A cysteine in the tail of this Helicobacter rhodanese domain-containing protein stood out as a hydrophobic foothold in a site rich in aspartate and glutamate.

Target: MLEDYAISLEEVNFNDFIVVDVRELDEYEELHLPNATLISVNDQEKLADFLSQHKDKKVLLHCRAGRRALDAAKSMHELGYTPYYLEGNVYDFEKYGFRMVYDDTCDKKN

Starting minibinder: MSLLEQAEELLRLMEEPVEDEALRPRMGAARRRFKAVMQQLEDPEERAYLKARFRAVMAAYREVRRGEP

The two are predicted to dock like this:
């Protein structure tokens, strides 16, 4: 059942998963988990292809606040894949100890 | 417009509330353009001022995004 694949932010260990960020590029660039793969929730064909290449792995979907990740997981379960989805807000990840990449610098490259 | 004026205009755009989600990509575009302007700017006092402004703007933006439903 879809609800059996919900992972709370309080309990998650991202190292147990291949992590997919289902947000849009501008959201990812602003702030993201360094090892997450970006695949927009709106690109369901690409997400299904990705899941088909990782059937032997646990995949976790996350977004900003949880709704898009749930919607994406639901769509993928209907196709026969079993990704997990995060119940949590990306802006809370750091307080649970996860390092994030921020787009806060304007230094010249070099 | 001068590089400083261009950068300040982009900061003002980034400070505006996004009331229509379809306009959200405008924030990303403004952020990218601001960084491009900063790469051309040579005056160290102007750079320091604008970096501080940018960090404050982005911190405020993240707090707003965190609180959205």
């Amino acid at each position: 059942m879809l609800e059996d694949y919900a992972i709370s932010l309080e309990e998650v260990n991202f190292n147990d998963f291949i992590v997919v960020d289902v947000r849009e590029l501008d959201e990812y660039e602003e702030l993201h988990l360094p090892n997450a793969t970006l695949i927009s929730v709106n690109d369901q064909e690409k997400l299904a292809d990705f899941l088909s290449q990782h059937k032997d792995k646990k995949v976790l979907l996350h977004c900003r606040a949880g709704r898009r990740a749930l919607d994406a997981a639901k769509s993928m379960h209907e196709l026969g894949y079993t990704p997990y989805y995060l119940e949590g807000n990306v802006y809370d990840f750091e307080k649970y100890g996860f390092r994030m990449v921020y787009d806060d610098t304007c230094d010249k490259k070099n | 417009m001068s590089l400083l004026e261009q950068a300040e205009e982009l900061l003002r755009l980034m400070e505006e509330p996004v009331e229509d989600e379809a306009l959200r990509p405008r924030m990303g575009a403004a952020r990218r353009r601001f960084k491009a302007v900063m790469q051309q700017l040579e005056d160290p006092e102007e750079r320091a001022y604008l970096k501080a402004r940018f960090r404050a703007v982005m911190a405020a933006y993240r707090e707003v995004r965190r609180g959205e439903p």

The structures were computed, so every effect on binding here is a prediction rather than a measurement.

At the start, binder F34, M38, K51 and F54 gathered around that cysteine, target C106. The binder's second helix offered positive charges to target E29 and D103, while its third lay against target E30 and Y91. All mutations were in the binder, and each trial was compared with the baseline, the best design up to that point.

Trial 1 combined R24D, G28N and R31V. R24 and G28 grazed target D26, while R31 bonded to that residue's backbone, rested on E30 and formed salt bridges with E29 and D103. The variant was a far poorer predicted binder and could not be placed reliably. Losing arginines and adding an acid beside an acidic surface probably hurt.

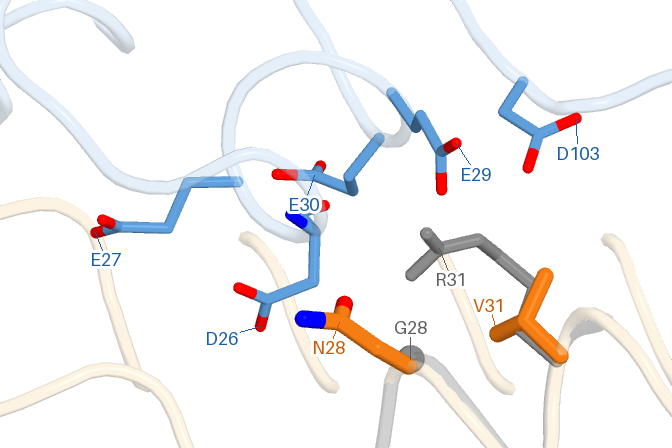
R31V and G28N laid onto the earlier pose near target D26, E29, E30 and D103, with old side chains gray, new ones orange and target residues blue. Dashes in these pictures mark polar contacts in a single prediction; some don't hold up in repeat predictions, and the text doesn't count them.

Trial 2 made R31->Y alone, replacing the arginine that bridged target E29 and D103. This was predicted to be harmful, and the pose became uncertain. Tyrosine can pack and hydrogen-bond, so the missing charge was a likely cause.

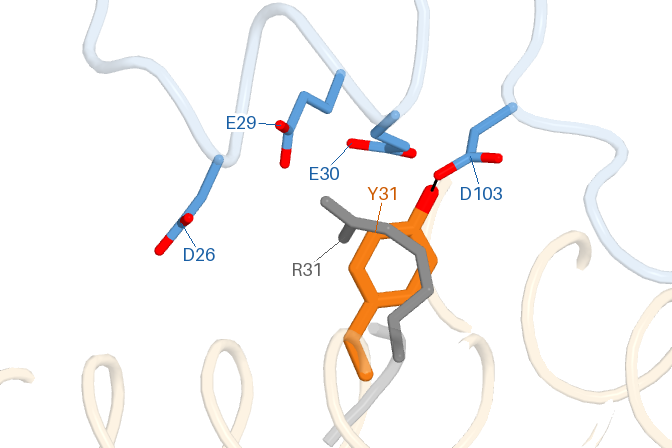
R31Y beside target D26, E29, E30 and D103.

In trial 3, E68->D shortened a loop residue whose backbone hydrogen-bonded to target R64. The variant was predicted to bind more weakly. No dependable pose emerged, and a backbone contact did not explain why side-chain length should matter.

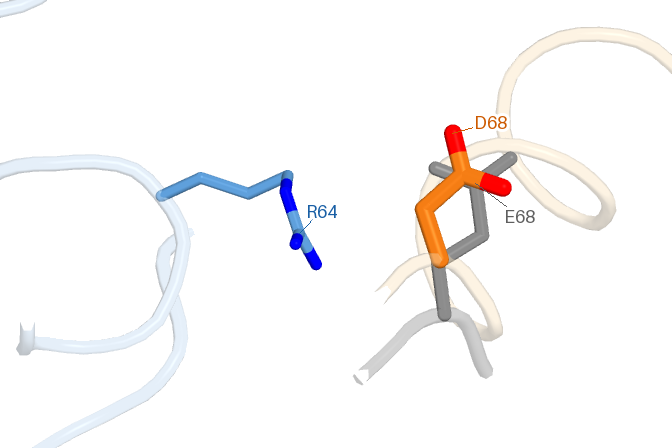
E68D with target R64.

Trial 4, R32->Q, neutralized a second-helix residue that had formed a salt bridge with target E29. It gave a better predicted binder and became the baseline. Q32 hydrogen-bonded to target D103 instead. A neutral amide may have eased the crowding of positive charge near binder R31 and K35.

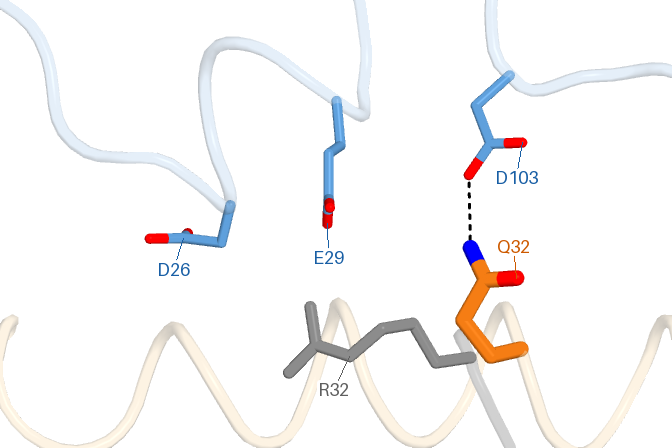
R32Q among target D26, E29 and D103.

Trial 5 tested R66->Y. The arginine lay against target Y91, paired with D92 near K95, and bonded through its backbone to N89. The mutation was predicted to be very damaging, leaving no trustworthy pose. A ring could in principle still pack against Y91, which pointed to the lost salt bridge.

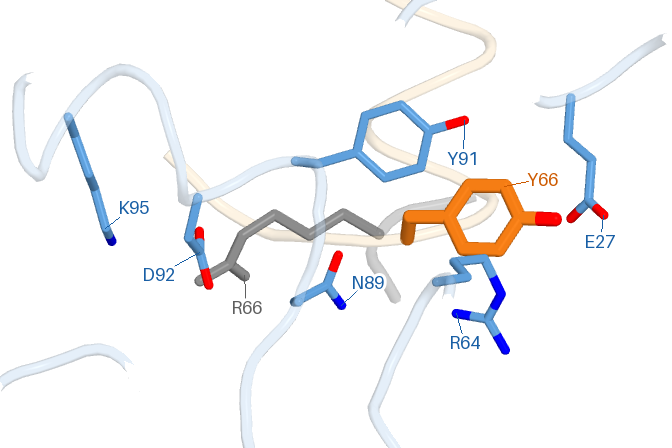
R66Y laid onto the earlier pose near target N89, Y91, D92 and K95.

Trial 6, E21->P, removed a loop acid that sat close to the similarly charged target E27. Predicted binding was weaker. P21 made no lasting contact, and binder R62 lost its packing and salt bridge with target E30. Proline may have reshaped the loop and shifted the helices, outweighing any relief from repulsion.

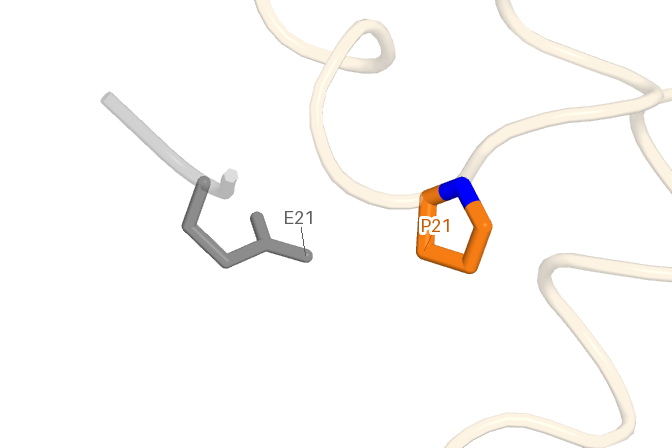
E21P, with the old binder laid onto the new pose.

Trial 7 brought together Q32->H, R65->H and R66->T. Q32 had bonded to target D103, and R66 had engaged N89, Y91 and D92. Binder R65 had paired with target E27, leaned on R64 and Y91, and bonded to R64 through its backbone. The result was a much poorer predicted binder with an unresolved placement, plausibly because neither arginine's replacement offered the same reach or charge.

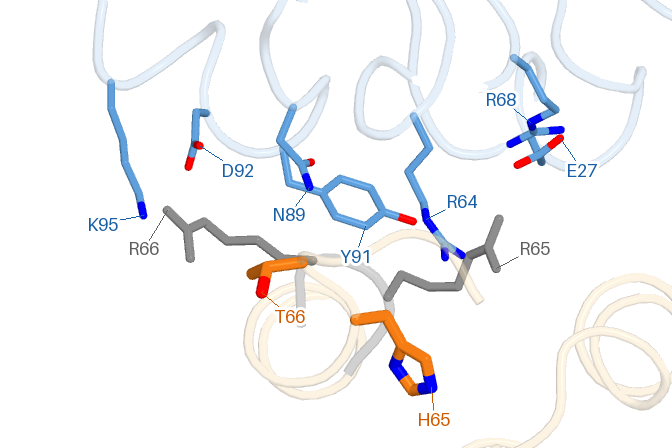
R65H and R66T near target E27, R64, Y91 and D92.

Trial 8 repeated E68->D on the Q32 baseline, again at the backbone contact with target R64. It was predicted to be harmful here too. Yet D68 kept that bond, and binder Q39 gained one to the backbone of target D107, so the contacts left the penalty unexplained.

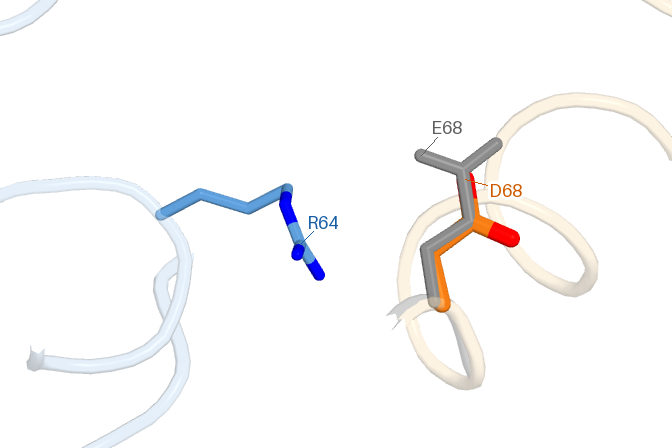
E68D next to target R64.

Trial 9 combined L41->I, R65->D and E68->D. L41 only brushed target K108, R65 paired with target E27, and both R65 and E68 bonded to target R64. The variant was predicted to bind far more weakly and had no reliable pose. Aspartate facing E27 probably added repulsion to the cost already seen for D68.

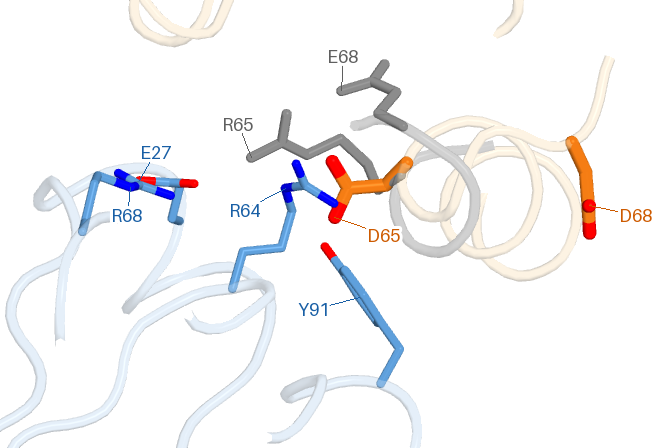
R65D and E68D laid onto the earlier pose near target E27, R64, R68 and Y91.

Trial 10, M58->L, changed a third-helix residue resting against target E30. The swap was predicted to be severely damaging, and the binder's position became uncertain. Branched leucine perhaps fitted badly where flexible methionine had lain.

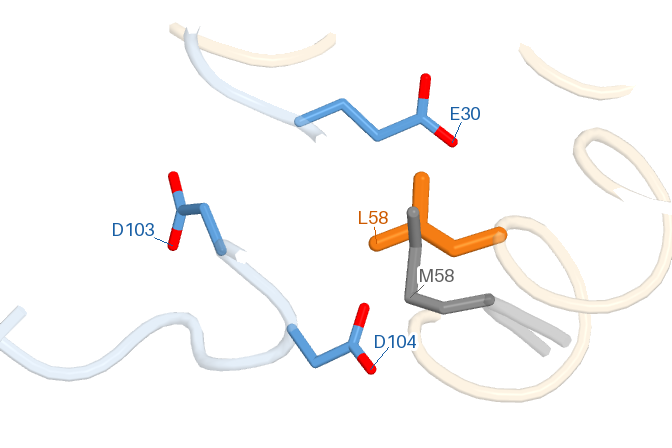
M58L with target E30, D103 and D104.

Trial 11 made R31->K, Q32->E and R66->E, altering both a salt bridge and a hydrogen bond to target D103, plus the pairing with target D92. A far poorer predicted binder resulted, with no convincing placement. Both new glutamates would have faced acids, making repulsion a reasonable guess, though no mutation was isolated.

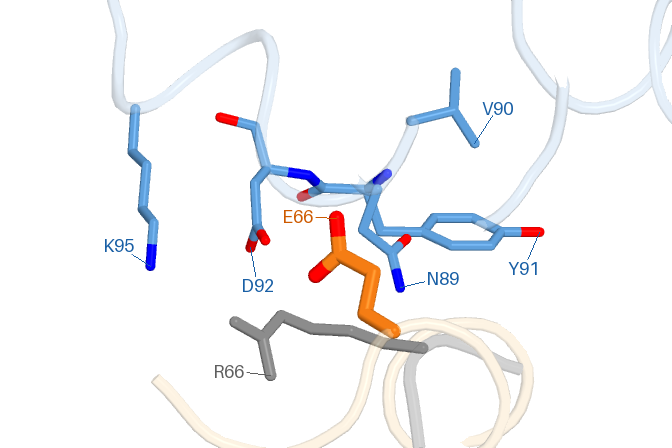
R66E laid onto the earlier pose near target N89, Y91, D92 and K95.

Trial 12 introduced P25->G, K51->A and A52->R. In this baseline P25 skimmed target D26, K51 skimmed target C106, and A52 had no regular partner. The set was predicted to be harmless but no help, and was not kept. None of the new residues held a contact, and Q32 lost its bond to target D103, suggesting that these interactions were dispensable.

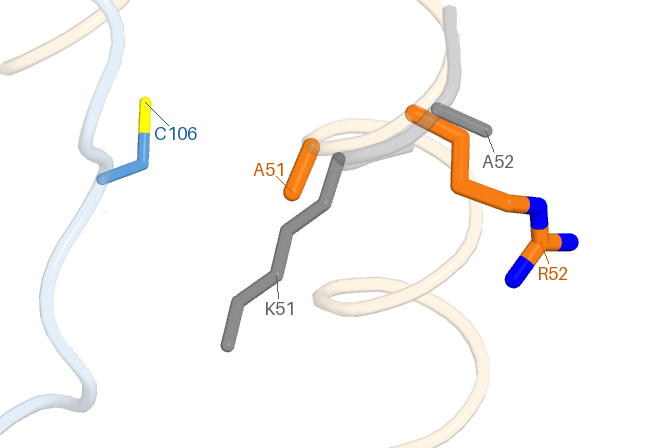
K51A and A52R with target C106.

Trial 13 combined R24->H, R31->Q and R65->K. R24 lightly touched target D26 and E27, R31 engaged target D26, E30 and D103, and R65 spanned target E27, R64 and Y91. Predicted binding fell sharply, and no clear pose remained. Losing the charge at position 31 may have contributed, as may lysine's lack of arginine's broad, flat tip.

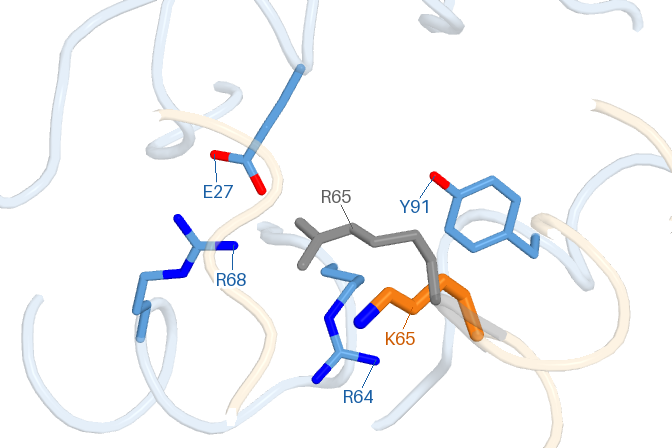
R65K among target E27, R64, R68 and Y91.

Trial 14 made V18->M, P25->A and G28->Y, where the only contact had been P25 grazing target D26. This variant was predicted to bind more tightly, and all three mutations entered the baseline. Y28 lay against target D26 and hydrogen-bonded to E29, while M18 and A25 found no steady partner. Binder R31 lost its bond to D26, Q32 its bond to D103, and M58 its packing on E30. Tyrosine filling empty space was a plausible source of the gain, but replacing glycine and proline could also have steadied the helix.

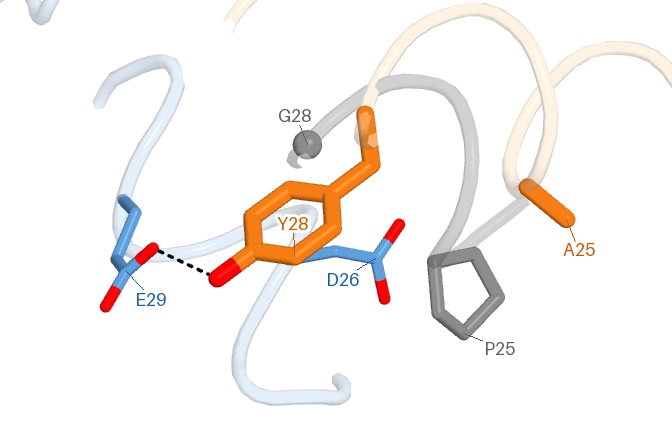
G28Y and P25A beside target D26 and E29.

Trial 15 tested R24->A, R31->K and E68->D. R24 now formed salt bridges with target D26 and E27, R31 held target E30 and D103, and E68 still bonded to target R64. The combination was predicted to be very harmful, with no credible pose. Removing R24's bridges probably compounded the D68 penalty, while lysine's share stayed unknown.

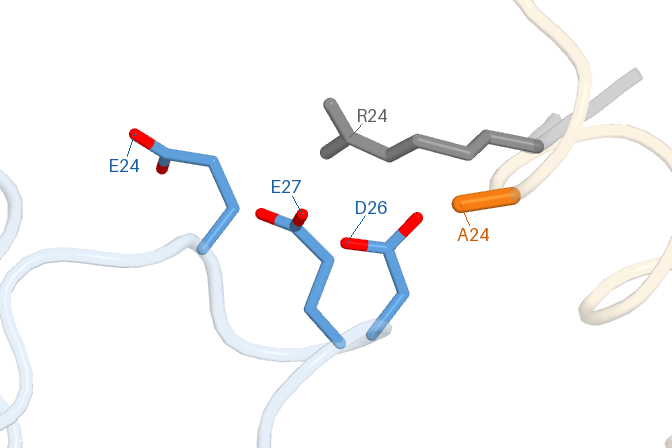
R24A near target E24, D26 and E27.

Trial 16, P17->Y, changed a first-helix residue with no steady target contact. It was predicted to be advantageous and was carried forward. Y17 had no steady contact either, but binder Y28 gained packing against target E29, and R31 recovered its bond to the backbone of target D26. The benefit was presumably indirect, perhaps through a more relaxed helix end.

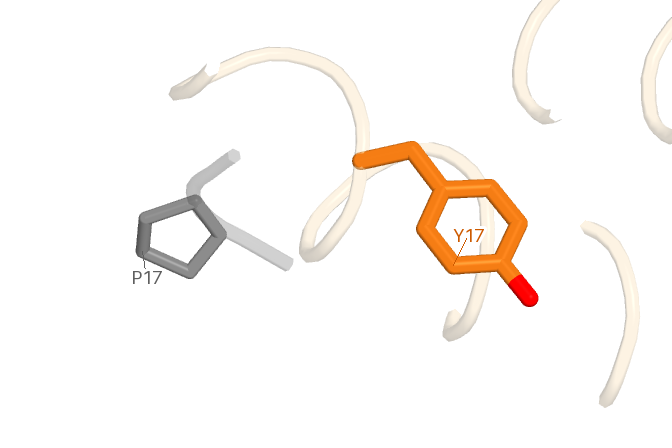
P17Y, with the old binder laid onto the new pose.

Trial 17 combined R24->A, K35->I and P69->I. R24 had paired with target D26 and E27, K35 with target D103, and P69's backbone had bonded to target R64. The variant was predicted to bind much more weakly and could not be positioned with confidence. Stripping positive charge from the second helix was the likeliest explanation.

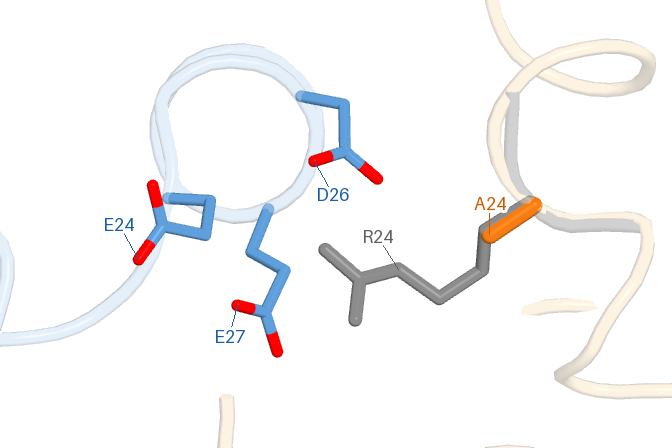
R24A laid onto the earlier pose near target E24, D26 and E27.

The best design came from trial 16. It carried P17->Y, V18->M, P25->A, G28->Y and R32->Q, and was a far better predicted binder than the start, with a confidently modelled interface.

Final design: MSLLEQAEELLRLMEEYMEDEALRARMYAARQRFKAVMQQLEDPEERAYLKARFRAVMAAYREVRRGEP

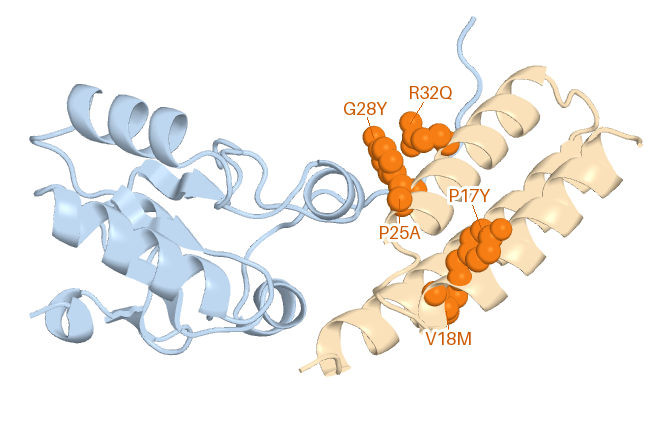
The final complex, with the target pale blue, the binder pale orange and side chains that differ from the start as orange spheres.

Overall, the predictions favored long, positive side chains facing the target's acids: binder R24 at D26 and E27, R31 and K35 at D103, R65 at E27, and R66 at D92. Hydrophobic binder F34, M38 and F54 surrounded target C106, and binder R62, R65 and R66 covered target Y91, although the hydrophobic trio and R62 were never varied. The predictions also favored neutral glutamine at binder position 32, tyrosine over proline at 17, and tyrosine at 28 in the company of M18 and A25. They disfavored tyrosine at 31 or 66, proline at 21, sets that placed new acids opposite the target's own, and even the conservative-looking M58->L and E68->D.